A tryptophan sits among the helices of this site on coatomer subunit epsilon, with leucines and a phenylalanine for neighbors. The binder facing it is a 64-residue minibinder with two helices and a short tail.

Target: MFLYRAYIAQRKYGVVLDDINPGAAPELQAVRMLAKYLSSEDQRYATIAEMEKKMAKSVDINNRTFLLMAASMYLYEQNTDSALRTLHQGECLECMAMSIQIFLKLDRLDLARKELKKMHEQDEDATLTQLSTAWVNLAMGGDKLQDAYYIFQEMADK

Starting binder: DHDDDDEEKAKQLQKELIKELLILVKLLIKLEEEGESDDAIKKIMEMISELFPKLILIYPKDHN

Here is the predicted structure of the unmutated complex.
Amino acid sequence: MFLYRAYIAQRKYGVVLDDINPGAAPELQAVRMLAKYLSSEDQRYATIAEMEKKMAKSVDINNRTFLLMAASMYLYEQNTDSALRTLHQGECLECMAMSIQIFLKLDRLDLARKELKKMHEQDEDATLTQLSTAWVNLAMGGDKLQDAYYIFQEMADK
Amino acid sequence: DHDDDDEEKAKQLQKELIKELLILVKLLIKLEEEGESDDAIKKIMEMISELFPKLILIYPKDHN
Repeated sequence: MFLYRAYIAQRKYGVVLDDINPGAAPELQAVRMLAKYLSSEDQRYATIAEMEKKMAKSVDINNRTFLLMAASMYLYEQNTDSALRTLHQGECLECMAMSIQIFLKLDRLDLARKELKKMHEQDEDATLTQLSTAWVNLAMGGDKLQDAYYIFQEMADK
Repeated sequence: DHDDDDEEKAKQLQKELIKELLILVKLLIKLEEEGESDDAIKKIMEMISELFPKLILIYPKDHN
């Protein structure tokens, strides 16, 4: 699973598409769908339509991978409203971290800080909680930049 | 390849992204201390913001 997410982060979409067939497990299908979306502009509209069809048939909020991949596609489309609605269905740290990213893009530090508080209440020690704390510190700027640096430095030392 | 090798590659990418991020944040701190233009600061912030989605993709393993 994380190998294919890493390939997407490296823009190696072809590896993902070649290794994961369309009939794979639902989580792998979601990762493949994002790779398909990112690999070619020609396919983006059709891939969004496919994603929305699957979302309409499924209300299983425990498929966190699907929620993350769908929100990533909406975010790439600059459709922040749909991305946030998708992420709100999940109550996981990954969904909260991505929501913070979107709130910061919208210059809504107030909403990002509120979401970060929820992450701290759920798991203060989680790596995603620390990452999100550092992101909010970067957005605040000034003397908070050094606080963000120390968090990232500590993550690098692990 | 073994699954252990694949997981190690993902961890290596995590470390590389964090190190790139540290360089950019250190530069951002220096630019703010020196009173550089808002354009330079915004450009560095844009480079940092491009790393964040990648980090979310590769860190969900710590969701406990």

All structures and changes in binding described here come from computer prediction, and none has been measured. Each trial mutates the parent sequence, meaning the best binder so far, and is compared with it.

## Trial 1: Leu13Tyr

Leu13, in the binder's first helix, rests against the target's Ala6 and Gln10. After Leu13Tyr, is the binder predicted to attach better than before?

Yes, it attaches better in the model, and the mutation enters the parent sequence. Tyrosine keeps Gln10, touches the target's Ala9 and hydrogen-bonds to its backbone. A longer side chain with a polar tip probably suits this partly polar surface.

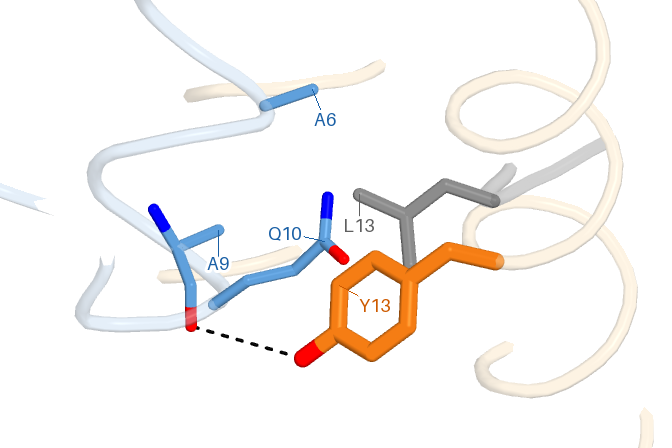
Leu13Tyr near the target's Ala6, Ala9 and Gln10, with the old side chain gray, the new one orange and target residues blue. Throughout, dashed lines are the polar contacts of just the one model drawn; the text follows the consensus of the predictions, so the two can differ.

## Trial 2: Phe52Leu

In the binder's second helix, Phe52 touches the target's Gln101 and Trp135. Is Phe52Leu expected to make the binder stickier?

Yes, the prediction is stickier, so Leu52 is kept. It stays on Trp135 and trades Gln101 for the target's Phe152, while binder Pro53 also reaches Trp135. Leucine may fit among these rings more easily than another ring does. The gain comes even though binder Tyr13 loses its hydrogen bond.

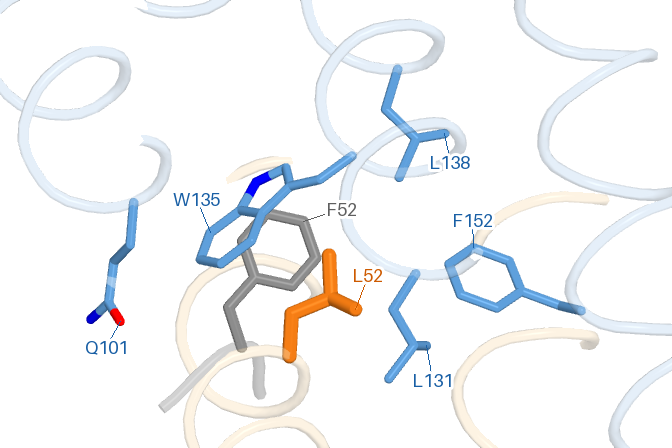
Phe52Leu among the target's Gln101, Leu131, Trp135, Leu138 and Phe152.

## Trial 3: Asp6Glu and Met45Ala

Binder Asp6, in the first helix, touches the target's Leu3 and hydrogen-bonds to its Tyr7. Binder Met45, in the second, meets the target's Leu138. True or false: with Asp6Glu and Met45Ala, predicted binding falls below the parent's?

False; it is predicted to bind just as well, and the parent stays. Glu6 does what aspartate did, while Ala45 has no lasting contact. Methionine's touch on Leu138 seems dispensable, unless the mutations offset each other.

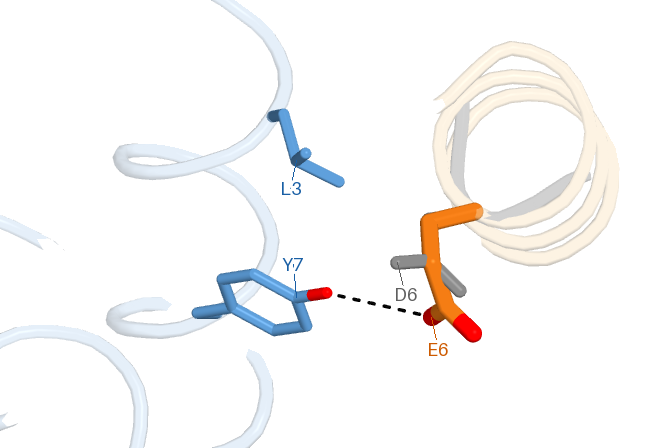
Asp6Glu beside the target's Leu3 and Tyr7.

## Trial 4: Ile56Pro

Ile56, in the binder's second helix, leans on the target's Trp135. Does the modelled binder attach better after Ile56Pro?

No, predicted attachment is far poorer, and the mutation is dropped. Pro56 still touches Trp135 and its backbone bonds to the target's Arg5, but binder Glu7, Ala10 and Lys11 all lose the target's Phe2. Proline restricts the backbone and lacks the amide hydrogen a helix uses, so it may distort how the binder sits.

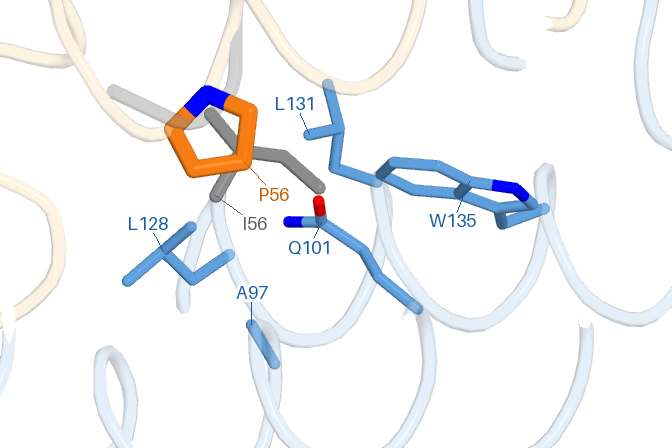
Ile56Pro near the target's Ala97, Gln101, Leu128, Leu131 and Trp135.

## Trial 5: Glu32Tyr and Ile58Phe

Glu32, in the binder's first helix, touches the target's Leu145 and hydrogen-bonds to the backbone of its Gly142. Ile58, in the second, meets the target's Phe2, Ala6 and Ala9. Do Glu32Tyr and Ile58Phe make for a stickier prediction?

No, the model finds it less sticky, and neither is kept. Tyr32 retains Leu145 without the hydrogen bond, and Phe58 exchanges Phe2 for Arg5. Binder Asp6, Glu7 and Lys11 also lose contacts at that end of the target. The ring at 58 may crowd this region, but either mutation could be responsible.

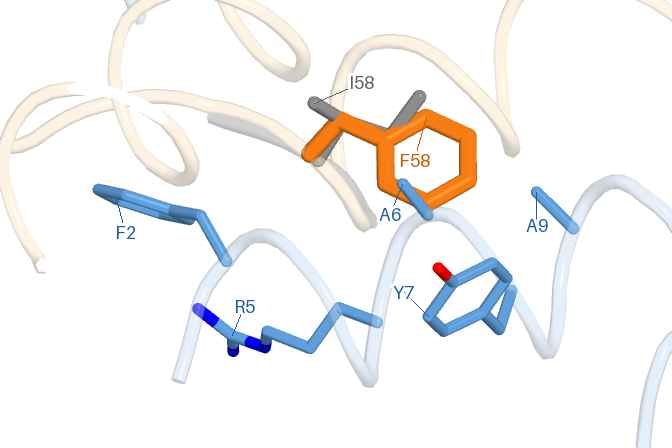
Ile58Phe near the target's Phe2, Arg5, Ala6, Tyr7 and Ala9.

## Trial 6: Ile18Glu

Ile18, midway along the binder's first helix, contacts the target's Met155 and Ala156. True or false: Ile18Glu weakens predicted binding?

False; computed binding holds level, and Ile18 remains. Glutamate keeps only Ala156, while binder Tyr13 and Lys15 gain hydrogen bonds to the target's backbone. These may compensate, or the position may be exposed enough to accept a charge.

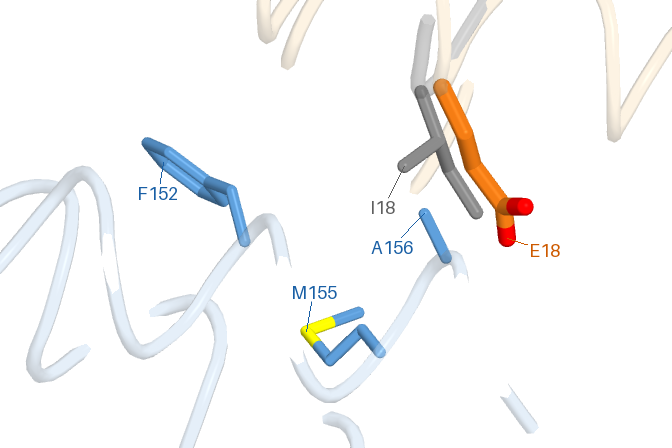
Ile18Glu beside the target's Phe152, Met155 and Ala156.

## Trial 7: Leu22Val and Leu57Phe

Leu22, in the binder's first helix, touches the target's Tyr149, Phe152 and Gln153. Leu57, in the second, touches the target's Arg5, Ile8 and Ala9, with a backbone hydrogen bond to Arg5. After Leu22Val and Leu57Phe, is the binder expected to attach better?

Yes, predicted attachment improves, and both join the parent sequence. Val22 has the same partners as leucine. Phe57 keeps Arg5 and Ile8, leaves Ala9 and reaches the target's Leu34 and Met69. Filling that hydrophobic recess is a plausible reason, though this trial cannot separate the mutations. Binder Glu32 loses its hydrogen bond along the way.

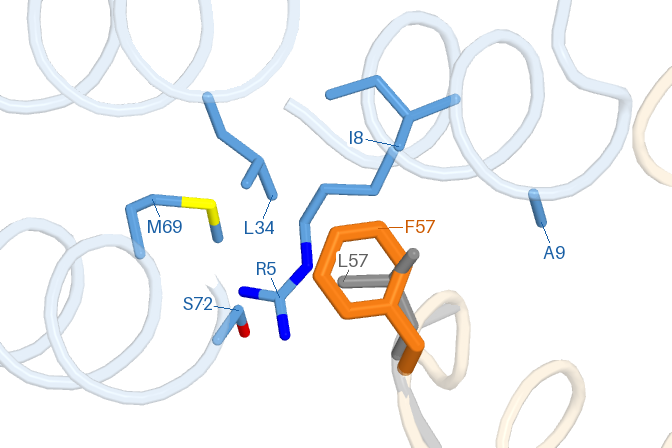
Leu57Phe among the target's Arg5, Ile8, Ala9, Leu34, Met69 and Ser72.

## Trial 8: Pro60Arg

Pro60, in the binder's tail, has no lasting hold on the target in the current parent. Does Pro60Arg make the modelled binder stickier?

No, it is predicted to be about equally sticky, so proline stays. Arginine finds no regular partner either, which probably leaves its charge with little to do.

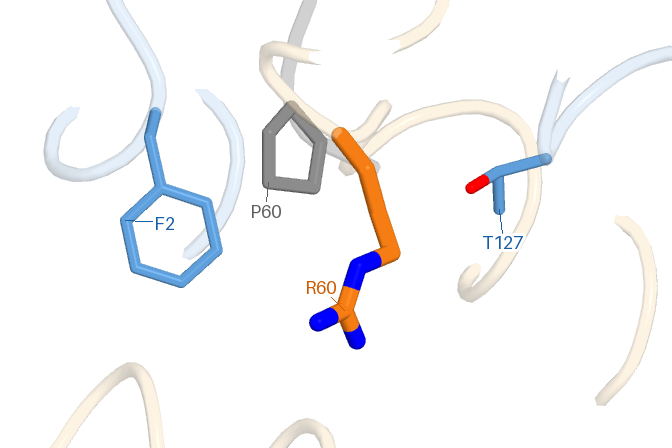
Pro60Arg near the target's Phe2 and Thr127.

## Trial 9: Met47Gln

Met47 lies in the binder's second helix, without any persistent target contact. True or false: with Met47Gln, the binder is predicted to bind less well?

False; the model has it binding just as well, and the parent is unchanged. Glutamine also stays clear of the target and suits a helix, so the swap likely goes unnoticed at the interface.

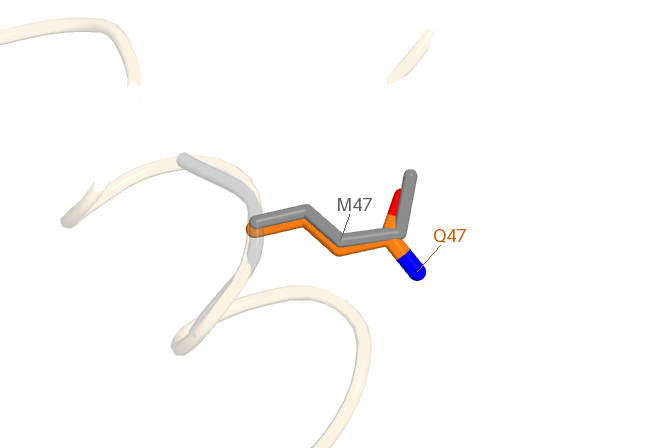
Met47Gln, with no target residue close enough to be drawn.

## Trial 10: Lys61Glu

Lys61, in the binder's tail, does not settle against the target. Would Lys61Glu improve the predicted attachment?

No, it is computed to attach about as before, and lysine is retained. Glu61 forms a salt bridge with the target's Arg64 but also approaches its negatively charged Glu94. Attraction and repulsion may cancel.

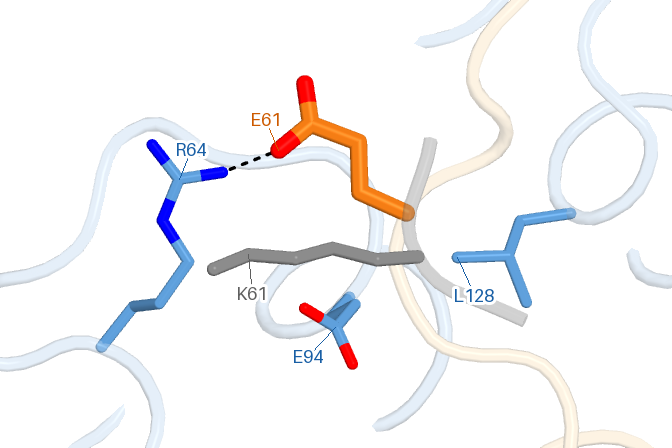
Lys61Glu near the target's Arg64, Glu94 and Leu128.

## Trial 11: Tyr59Leu

Tyr59, just past the binder's second helix, lies against the target's Thr127. Is the binder predicted to be stickier with Tyr59Leu?

No, about equally sticky in the model, so Tyr59 stays. Leucine keeps Thr127 and adds the target's Leu128, while binder Gln14 loses the target's Phe2. An aromatic ring appears unnecessary here.

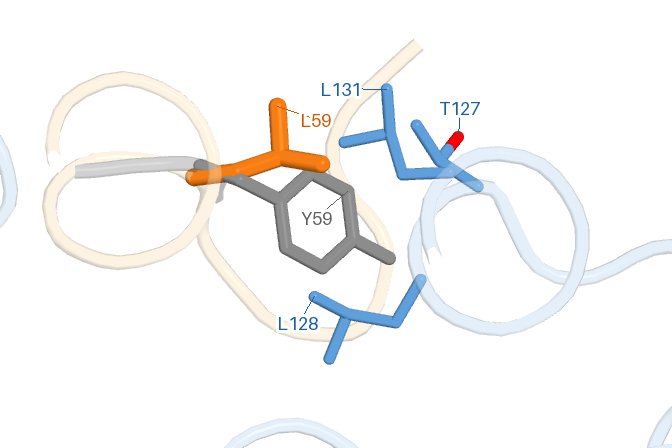
Tyr59Leu beside the target's Thr127, Leu128 and Leu131.

## Trial 12: Tyr59Phe

Tyr59Phe removes only the hydroxyl from that same binder residue on the target's Thr127. True or false: modelled binding suffers?

False; it is expected to bind just as well, and the parent stands. Phenylalanine touches Thr127 and the target's Leu131. With tyrosine, leucine and phenylalanine performing alike, this spot seems content with various bulky side chains.

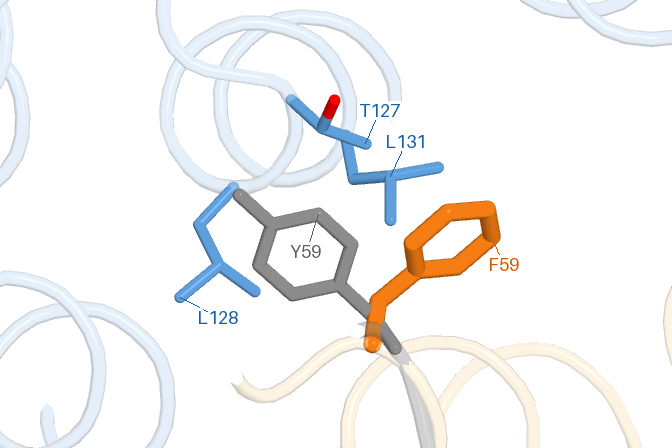
Tyr59Phe beside the target's Thr127, Leu128 and Leu131.

## Trial 13: Phe57Val

Binder Phe57 contacts the target's Arg5, Ile8, Leu34 and Met69, and its backbone bonds to Arg5. After Phe57Val, does the prediction show better attachment?

No, it attaches far less well in the model, and Phe57 is kept. Valine only grazes Arg5, and the hydrogen bond is gone. It is hydrophobic but apparently too short for a recess that leucine enters and phenylalanine fills more deeply.

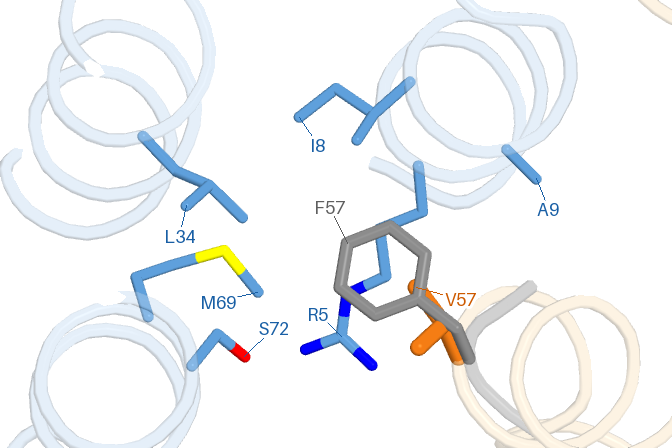
Phe57Val among the target's Arg5, Ile8, Ala9, Leu34, Met69 and Ser72.

## Trial 14: Lys26Glu

Lys26, in the binder's first helix, rests on the target's Tyr149. Should we expect a stickier binder from Lys26Glu?

No, predicted stickiness is about the same, and the mutation is set aside. Glutamate also touches Tyr149, suggesting that the side chain's carbon stem matters more to this contact than its charge.

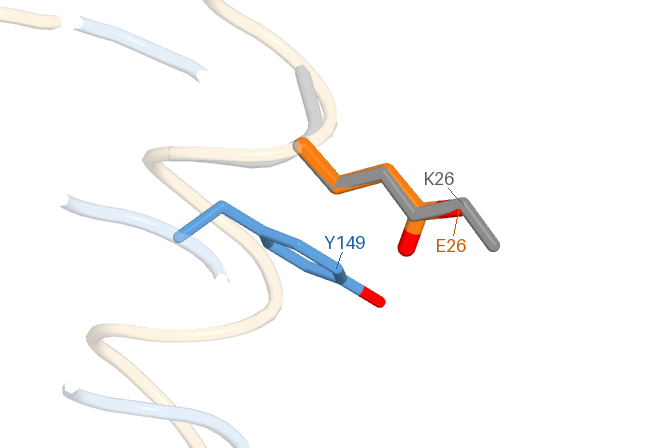
Lys26Glu beside the target's Tyr149.

## Trial 15: Ile29Glu and Ile58Lys

Ile29, in the binder's first helix, meets the target's Leu145, Gln146 and Tyr149. Ile58, in the second, now touches the target's Arg5 and Ala6. True or false: with Ile29Glu and Ile58Lys, predicted binding drops?

True, and by a large margin, so both are discarded. The model can no longer place the binder reliably, leaving no new contacts to interpret. Burying charge is costly, and lysine might repel Arg5, but the loss cannot be assigned to either mutation alone.

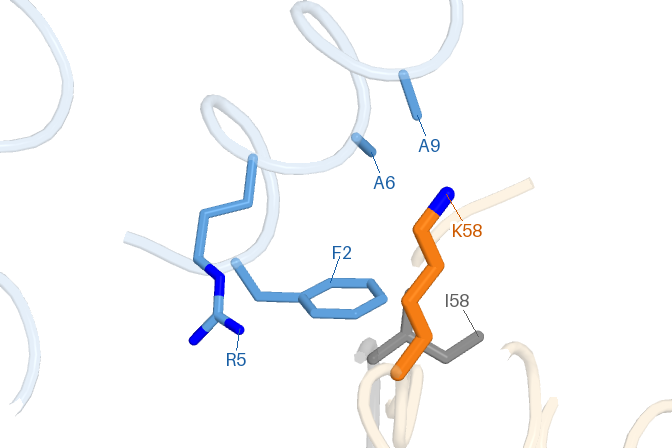
Ile58Lys near the target's Phe2, Arg5, Ala6 and Ala9.

## Trial 16: Lys11Ile

Lys11, early in the binder's first helix, touches the target's Phe2. Does the computed attachment improve after Lys11Ile?

No, the prediction is about as before, and Lys11 remains. Isoleucine meets the same ring, probably offering little beyond what lysine's carbon chain supplies.

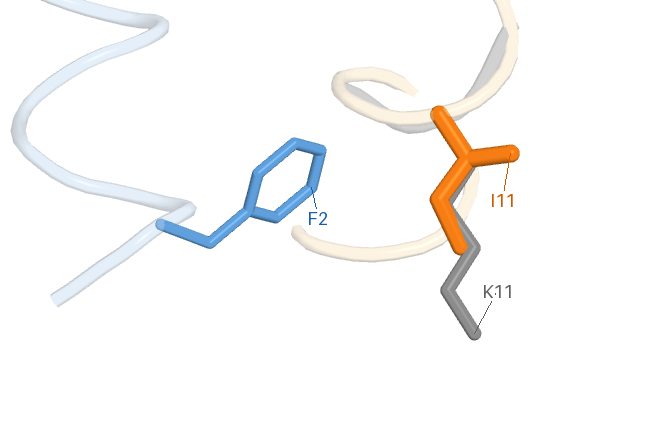
Lys11Ile beside the target's Phe2.

## Trial 17: Tyr13Ser

In the current parent, binder Tyr13 lies against the target's Gln10. Does Tyr13Ser make the binder stickier in the model?

No, it is predicted to be far less sticky, so tyrosine stays. Serine hardly reaches Gln10, and binder Lys11 and Lys54 lose the target's Phe2 and Ala9, respectively. With tyrosine favored over both leucine and serine, bulk and reach seem to matter more than simply having a hydroxyl.

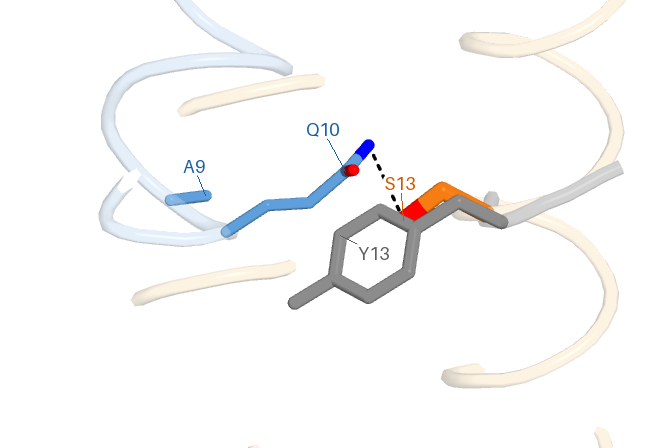
Tyr13Ser near the target's Ala9 and Gln10.

## Trial 18: Glu7Trp and Asn64Met

Glu7, in the binder's first helix, touches the target's Phe2, while Asn64 ends the tail without a regular partner. True or false: Glu7Trp with Asn64Met lowers predicted binding?

False; modelled binding is about equal, and neither is adopted. Trp7 touches Phe2, and Met64 remains free of the target. Both positions may be too exposed for added hydrophobic surface to help.

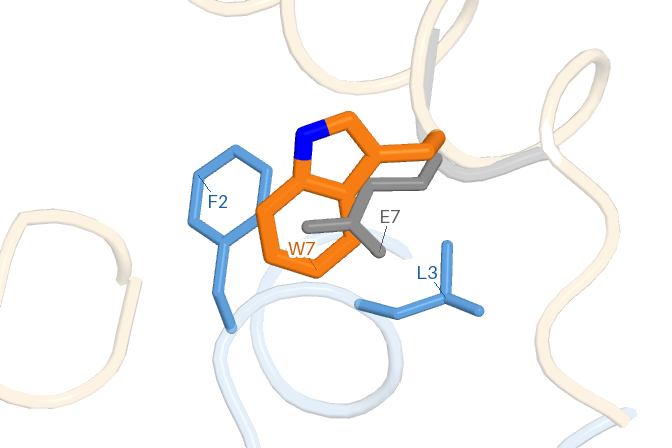
Glu7Trp near the target's Phe2 and Leu3.

## Trial 19: Asp6Glu and Pro60Arg

Binder Asp6 touches the target's Leu3 and hydrogen-bonds to its Tyr7, while Pro60 in the tail has no lasting contact. With Asp6Glu and Pro60Arg together, is the binder predicted to attach better?

No, it attaches about as before in the model, and the parent is kept. Glu6 preserves aspartate's contacts, Arg60 now touches the target's Phe2, and binder Tyr59 reaches the target's Glu94. These added tail contacts seem to contribute little.

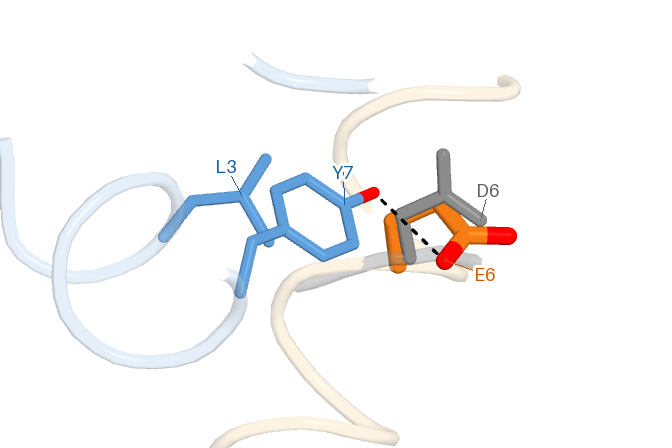
Asp6Glu beside the target's Leu3 and Tyr7.

## The resulting binder

The best design carries Leu13Tyr, Leu22Val, Phe52Leu and Leu57Phe. It is predicted to bind far better than the starting binder, and the model is confident of its interface.

Final binder: DHDDDDEEKAKQYQKELIKELVILVKLLIKLEEEGESDDAIKKIMEMISELLPKLIFIYPKDHN

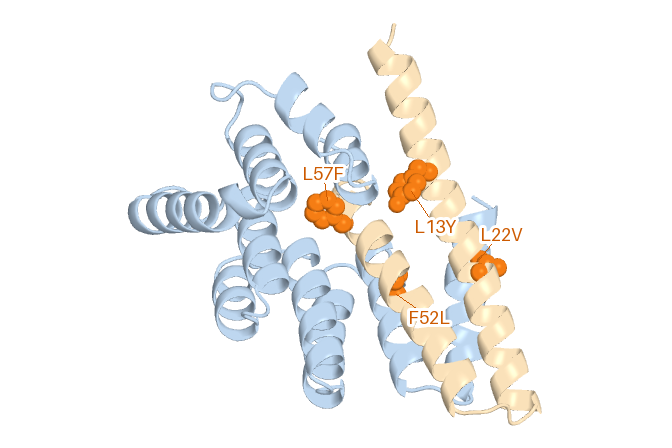
The whole final complex, with the target pale blue, the binder pale orange and side chains that differ from the start as orange spheres.

## What this target wants

The predictions favor a large hydrophobic side chain at binder position 57, with phenylalanine reaching the target's Ile8, Leu34 and Met69. They favor tyrosine at 13 against the target's Gln10, and leucine over phenylalanine at 52, beside the target's Trp135 and Phe152. Binder Pro53 and Ile56 also cover Trp135.

Along the first helix, binder Leu21, Val22, Val25, Leu28 and Ile29 form a hydrophobic strip over the target's Leu138, Leu145, Tyr149 and Phe152, though none is tested alone. Binder positions 11, 18, 26, 47 and 59 to 61 tolerate the substitutions tried, as do 6, 7, 45 and 64 in paired trials. A new contact at such positions does not by itself improve predicted binding.

The predictions argue against small side chains at binder positions 13 and 57, and against proline at 56. They also disfavor charges at 29 and 58 together, and aromatic rings at 32 and 58 together, so keeping isoleucine at 29 and 58 and glutamate at 32 is the cautious choice.